A nanobody against an alphaproteobacterial Hpt domain-containing protein

This site mixes two kinds of chemistry on a mostly helical surface. Exposed leucines call for nonpolar cover, while the aspartates and glutamates beside them need charged or hydrogen-bonding partners, and a nearby lysine and arginine complicate any simple use of positive charge.

The target is an Hpt domain-containing protein from Alphaproteobacteria: MVAEFSNPHIPTGDAPLFDLNHLQRYTGEDADLQKELLSLMIEQAERCLGLMMIAQERSDWRTAVHTLKGAARGVGAFALGDLCDQAEELPDIAWPGARVKIKYGIAATREAFGDLAG

The starting nanobody is: QVQLVESGGGLVQAGGSLRLSCAASGSISSFRYVGWYRQAPGKQREVVATSAFGRPPRYADSVKGRFTISRDNDKNTVDLQMNNLKPEDTADYYCRALRRSGDSPAELYWGQGTQVTVSS

Predicted structure:
Amino acid sequence: MVAEFSNPHIPTGDAPLFDLNHLQRYTGEDADLQKELLSLMIEQAERCLGLMMIAQERSDWRTAVHTLKGAARGVGAFALGDLCDQAEELPDIAWPGARVKIKYGIAATREAFGDLAG
Amino acid sequence: QVQLVESGGGLVQAGGSLRLSCAASGSISSFRYVGWYRQAPGKQREVVATSAFGRPPRYADSVKGRFTISRDNDKNTVDLQMNNLKPEDTADYYCRALRRSGDSPAELYWGQGTQVTVSS
Repeated sequence: MVAEFSNPHIPTGDAPLFDLNHLQRYTGEDADLQKELLSLMIEQAERCLGLMMIAQERSDWRTAVHTLKGAARGVGAFALGDLCDQAEELPDIAWPGARVKIKYGIAATREAFGDLAG
Repeated sequence: QVQLVESGGGLVQAGGSLRLSCAASGSISSFRYVGWYRQAPGKQREVVATSAFGRPPRYADSVKGRFTISRDNDKNTVDLQMNNLKPEDTADYYCRALRRSGDSPAELYWGQGTQVTVSS
């Protein structure tokens, strides 16, 4: 998956959890490819959350969060990516709160993905 | 690094059949998705058939009932059987694959293409 280009987020009162136009750069109208990329992102996000749950050293935390951030941004899941960006350099005392925010962010992204995957 | 190589293209009369194969240098069991695309002269590349793990194959409306995508784990290929070919099926055909191997990042590949010409 290529690095994210610098397209702005388009937030609204009911702002979408991802920008499908970003994903369409790689996939065009290929619905099966879109579904597989989104599913792979969710699988990676869950794996990274598991690593965050057991992290003891800052390097383990940073690596897991950074990986999740890249996966999320790669498919256009920018809200989740922003949560990860905010969490990446947090001290360990802030980790329990960050885990909760990211767990919620993953769940919200999964629900939005379910609507797109139809 | 995985390489995808298409074969089986050629010249065929309308109404005929061809079988395209996409050979992979890595195991196709690591491919969550494989697609066949085509690009006719002067047109954009379009998806023709897709095979995603755990889902039935999908087909473009223009080829439904005539084309069949399948995976052959023994030959390590993804094949496109094309029946009842029409002149409008004339195009360069490409395979595309999405691979996940272990913990490595997912990667999306194109093959080099194979040409199909359907004469009327």

All structures and binding effects here come from computation, not experiment. Numbering runs sequentially along each chain and follows no antibody scheme. Every mutation is in the binder, and each mutant is compared with the baseline, the best design so far.

The first mutant carries R32V and Y33D in CDR1. Binder Arg32 forms salt bridges with target Glu36 and Glu43, hydrogen-bonds to Ser39 and rests on Leu40. Binder Tyr33 hydrogen-bonds to target Asp30 and lies against Asp32, Leu33 and Glu36. Predicted affinity decreases sharply, and the binder has no reliable placement. Removing a cation and adding a carboxylate probably suits this acidic patch poorly.

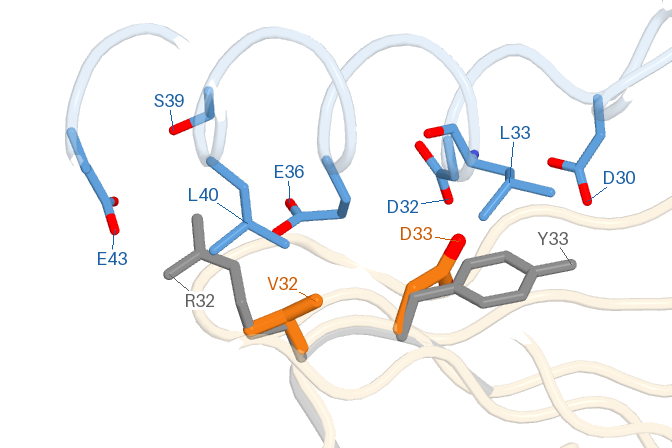
R32V and Y33D overlaid on the baseline pose near target Asp30, Glu36 and Glu43, with old side chains gray, new ones orange and target residues blue. Throughout, dashed lines are the polar contacts of just the one model drawn; only those that persist from model to model count as bonds in the text.

R55Y, R58L and R96Y replace three arginines. In CDR2, Arg55 pairs with target Asp32, and Arg58 touches that aspartate near target Lys35. In CDR3, Arg96 hydrogen-bonds to the backbone of target Tyr26 and touches Leu33. The mutant ranks far lower. Its pose is uncertain, but the loss of arginine's polar contacts is a plausible cause.

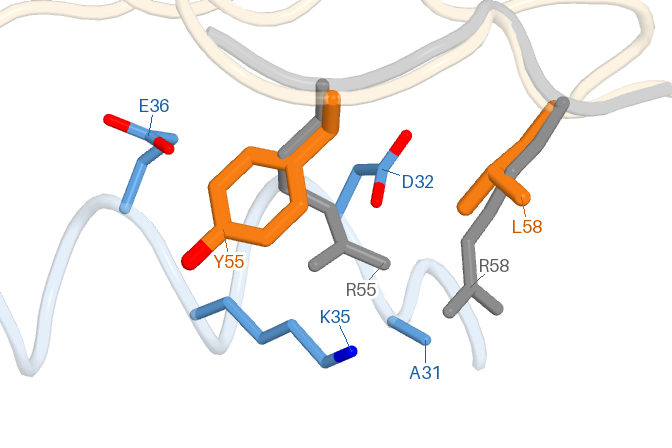
R55Y and R58L overlaid on the baseline pose beside target Asp32 and Lys35.

R32K shortens the cation between the target glutamates, while R100Y replaces a CDR3 arginine lying on target Leu40 near Arg47. The pair is predicted to be very harmful, leaving no dependable pose. Lysine may lack the reach of arginine, though the tyrosine could also be responsible.

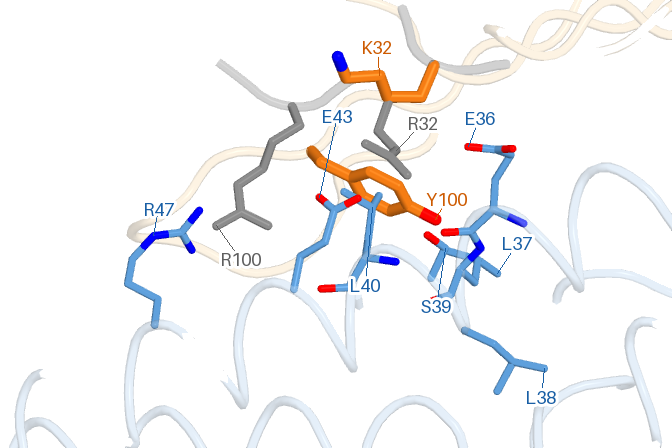
R32K and R100Y overlaid on the baseline pose near target Glu36, Leu40, Glu43 and Arg47.

R96M, L98Y and L108F alter CDR3 residues that all touch target Leu33; binder Leu98 also meets target Glu36, Leu37 and Leu40. The modelled interaction gets much weaker, and the new contacts cannot be assigned. The rings may crowd the leucine patch, and methionine cannot donate arginine's hydrogen bond.

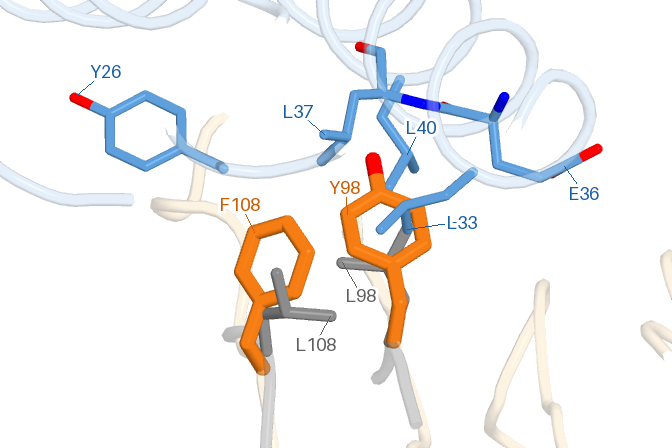
L98Y and L108F overlaid on the baseline pose against target Leu33, Leu37 and Leu40.

R96Y, R100K and L108P change the binder's contacts with target Tyr26, Leu40 and Leu33, respectively. This combination is expected to hurt badly, and no trustworthy pose emerges. Losing binder Arg96 may matter, as may proline's constraint on the backbone.

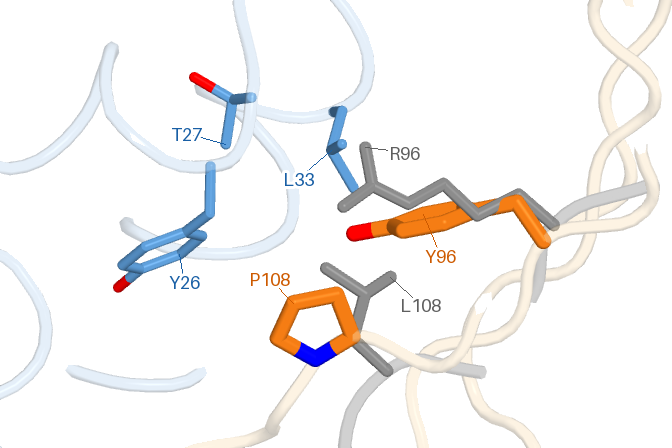
R96Y and L108P near target Tyr26, Thr27 and Leu33.

P105Q replaces a CDR3 proline that has no consistent target contact. It is predicted to be harmless but no help, so the baseline stays. Glutamine finds no lasting partner either, which probably explains the indifference.

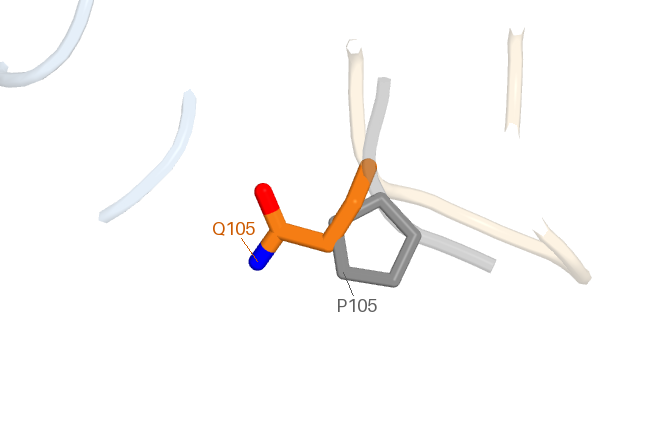
P105Q, with no target residue close enough to draw.

L98P and L108M exchange both binder leucines that cover target Leu33. Predicted affinity decreases greatly, with no clear binding arrangement. Proline may distort the base of CDR3, although its effect cannot be separated from methionine's.

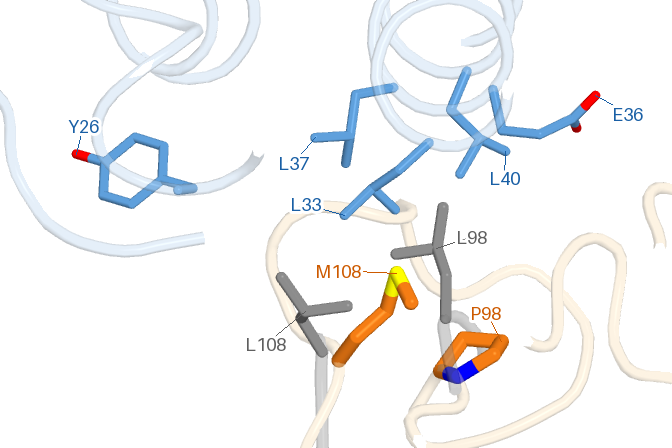
L98P and L108M overlaid on the baseline pose by target Leu33, Leu37 and Leu40.

R32V and R100Q neutralize the two arginines that touch target Leu40. The mutant ranks far below the baseline and cannot be placed with confidence. A likely contributor is that valine cannot form salt bridges with target Glu36 and Glu43.

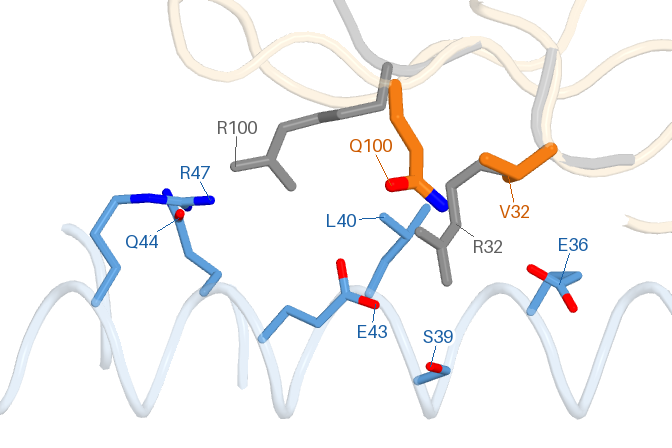
R32V and R100Q overlaid on the baseline pose near target Glu36, Leu40 and Glu43.

R32F puts a ring in place of the arginine bridging those glutamates, and R58N shortens a side chain touching target Asp32. Together they are predicted to be strongly harmful. The pose is unresolved, but the missing salt bridges are again a reasonable suspect.

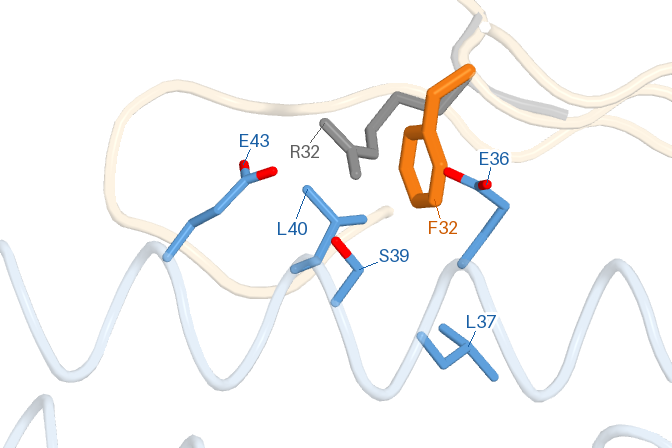
R32F overlaid on the baseline pose beside target Glu36, Ser39 and Glu43.

F53K replaces a CDR2 phenylalanine that grazes target Glu36, and L98A trims the leucine lying against target Leu33, Glu36, Leu37 and Leu40. This mutant ranks higher and becomes the baseline. Binder Lys53 has no stable contact, and Ala98 only brushes target Leu33 and Leu37. Target Glu36 gains packing from binder Arg32 and loses it from Ala52, while binder Arg100 settles against target Arg47. These contacts do not readily explain the gain, though extra positive charge near an acidic surface may contribute.

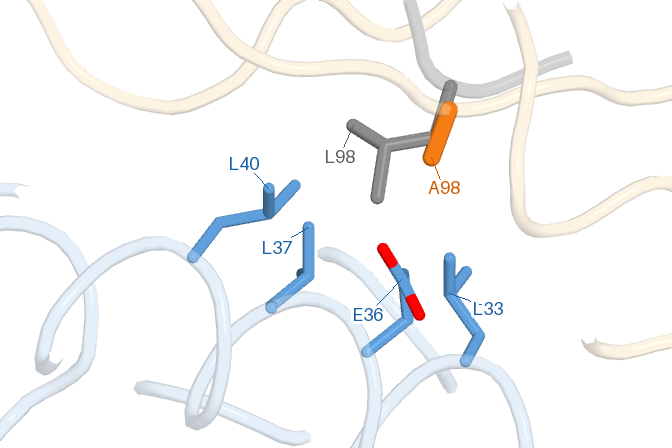
L98A facing target Leu33, Glu36, Leu37 and Leu40.

A98S adds a hydroxyl where alanine skims the target leucines, and R100M replaces the arginine now against target Arg47. The modelled interaction gets far weaker, with no credible pose. A polar group may be unwelcome on the leucine patch, or the lost charge may matter.

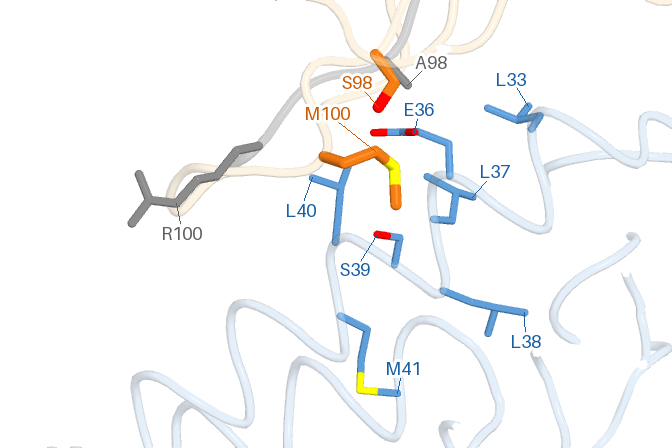
A98S and R100M overlaid on the baseline pose near target Leu33, Leu37 and Leu40.

S101G removes a CDR3 side chain in marginal contact with target Gln44 and Arg47. Predicted affinity increases, and the mutation is kept. Glycine makes no persistent contact itself, but binder Asp103 gains a backbone hydrogen bond to target Gln44, and binder Pro105 leans on the same glutamine. Glycine probably lets the loop adopt a better-fitting shape.

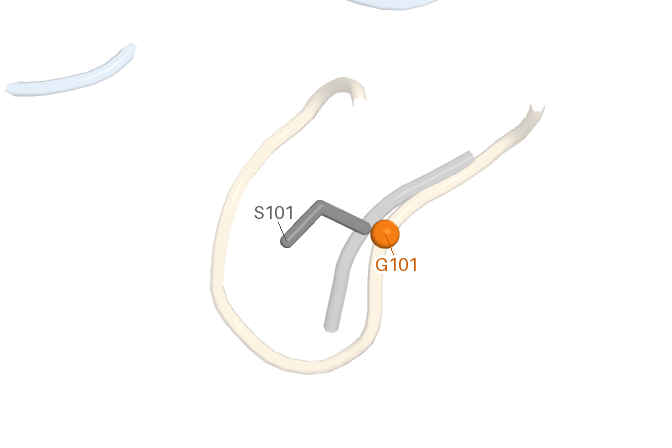
S101G, with no target residue near enough to show.

A98L, S104G and P105Q come together in CDR3. Binder Ala98 and Ser104 lightly touch target Leu33 and Gln44, respectively, and Pro105 rests on target Gln44 and Ala71. The set is predicted to be helpful and joins the baseline. Leu98 regains its broad packing, while Gly104 and Gln105 only skim the target around Gln44. Binder Arg55 adds a salt bridge to target Glu36 and binder Arg32 hydrogen-bonds to target Ser39, though some packing is lost elsewhere. Renewed leucine cover and a more flexible loop may both contribute; no mutation can be credited alone.

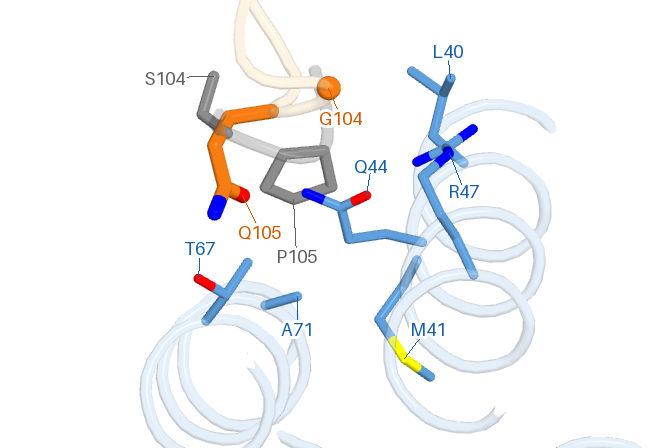
S104G and P105Q near target Gln44, Arg47, Thr67 and Ala71.

R100V replaces an arginine that now touches target Leu40 and forms a salt bridge with Glu43, still close to Arg47. The mutant ranks lower and is set aside. Valine keeps the Leu40 contact but loses Glu43, and binder Tyr33 loses its packing with target Glu36. The salt bridge apparently outweighs any repulsion from target Arg47.

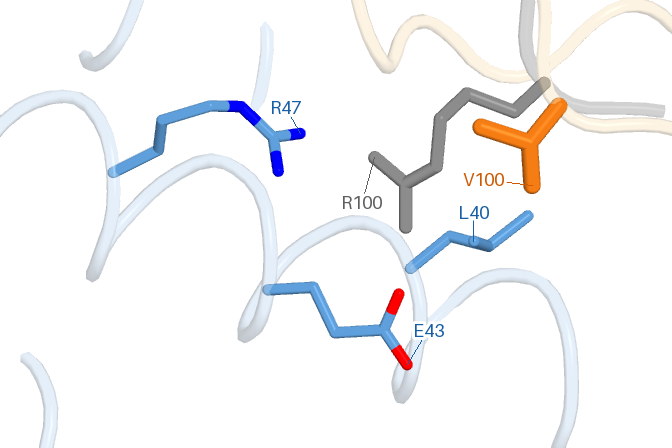
R100V beside target Leu40, Glu43 and Arg47.

R32I, T50N and R100E change both arginines paired with target Glu43, plus the CDR2 threonine hydrogen-bonded to target Asp32. They are expected to hurt severely, and the binder's position becomes uncertain. Target Glu43 would lose both partners and face another carboxylate, a likely penalty.

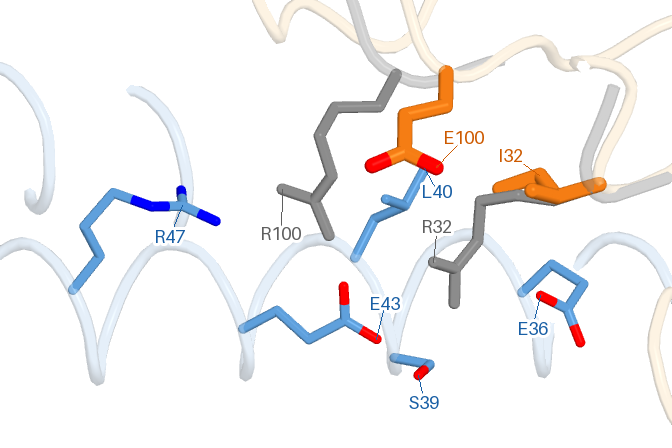
R32I and R100E overlaid on the baseline pose near target Glu36, Glu43 and Arg47.

R58I removes an arginine that now pairs with target Asp32 near Lys35, and R100K swaps a cation paired with target Glu43. Predicted affinity is about unchanged, and the baseline stays. Binder Ile58 still touches target Asp32, while Lys100 keeps the Glu43 salt bridge and Leu40 contact. The close approaches to like charges on target Lys35 and Arg47 disappear, perhaps offsetting the lost bridge to Asp32.

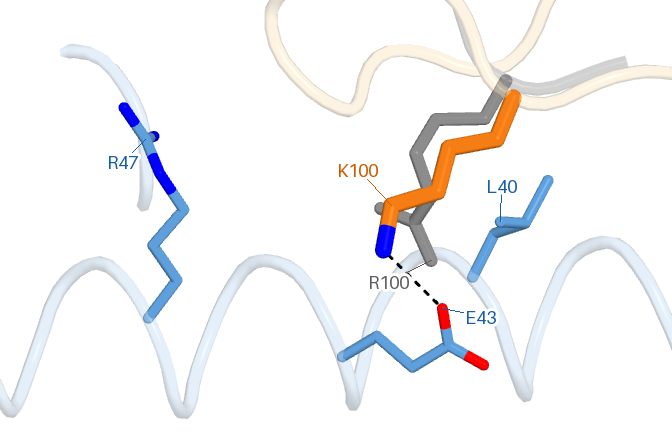
R100K beside target Leu40, Glu43 and Arg47.

The best design carries F53K, S101G, S104G and P105Q, with Leu98 restored. It ranks far higher than the start, and its interface is confidently predicted.

Its sequence is: QVQLVESGGGLVQAGGSLRLSCAASGSISSFRYVGWYRQAPGKQREVVATSAKGRPPRYADSVKGRFTISRDNDKNTVDLQMNNLKPEDTADYYCRALRRGGDGQAELYWGQGTQVTVSS

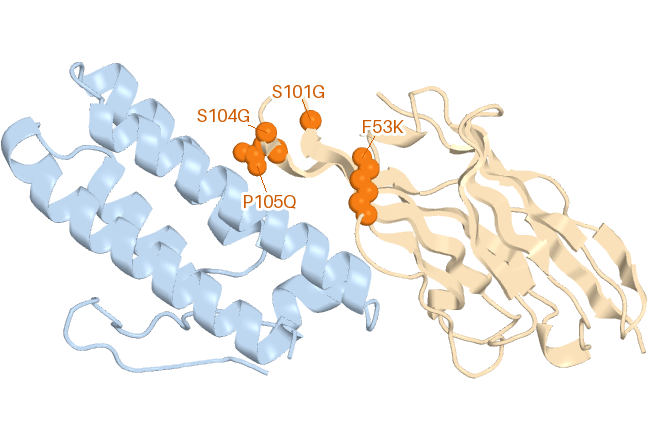
The whole final complex, with the target pale blue, the binder pale orange and side chains that differ from the start as orange spheres.

The predictions favor a binder that meets the target's carboxylates with cations and hydrogen-bond donors. Binder Arg32 spans target Glu36 and Glu43, and every mutant replacing it ranks far lower, although none changes it alone. Binder position 100 favors a positive charge for target Glu43, with lysine apparently acceptable. Binder Tyr33 and Tyr37 hydrogen-bond to target Asp30, binder Thr50 and Arg55 engage target Asp32, and binder Arg96 reaches the backbone of target Tyr26. Binder position 58 appears more tolerant.

Over the target's leucines, the models favor aliphatic side chains: leucine or alanine at binder position 98, and leucine at 108. Glycine at 101, and possibly at 104, seems to help CDR3 fit near target Gln44. On the evidence of combined mutations, the predictions argue against acidic residues facing the target's carboxylates, against removing the arginines at 32 and 96, and against aromatic rings or prolines over the leucine patch.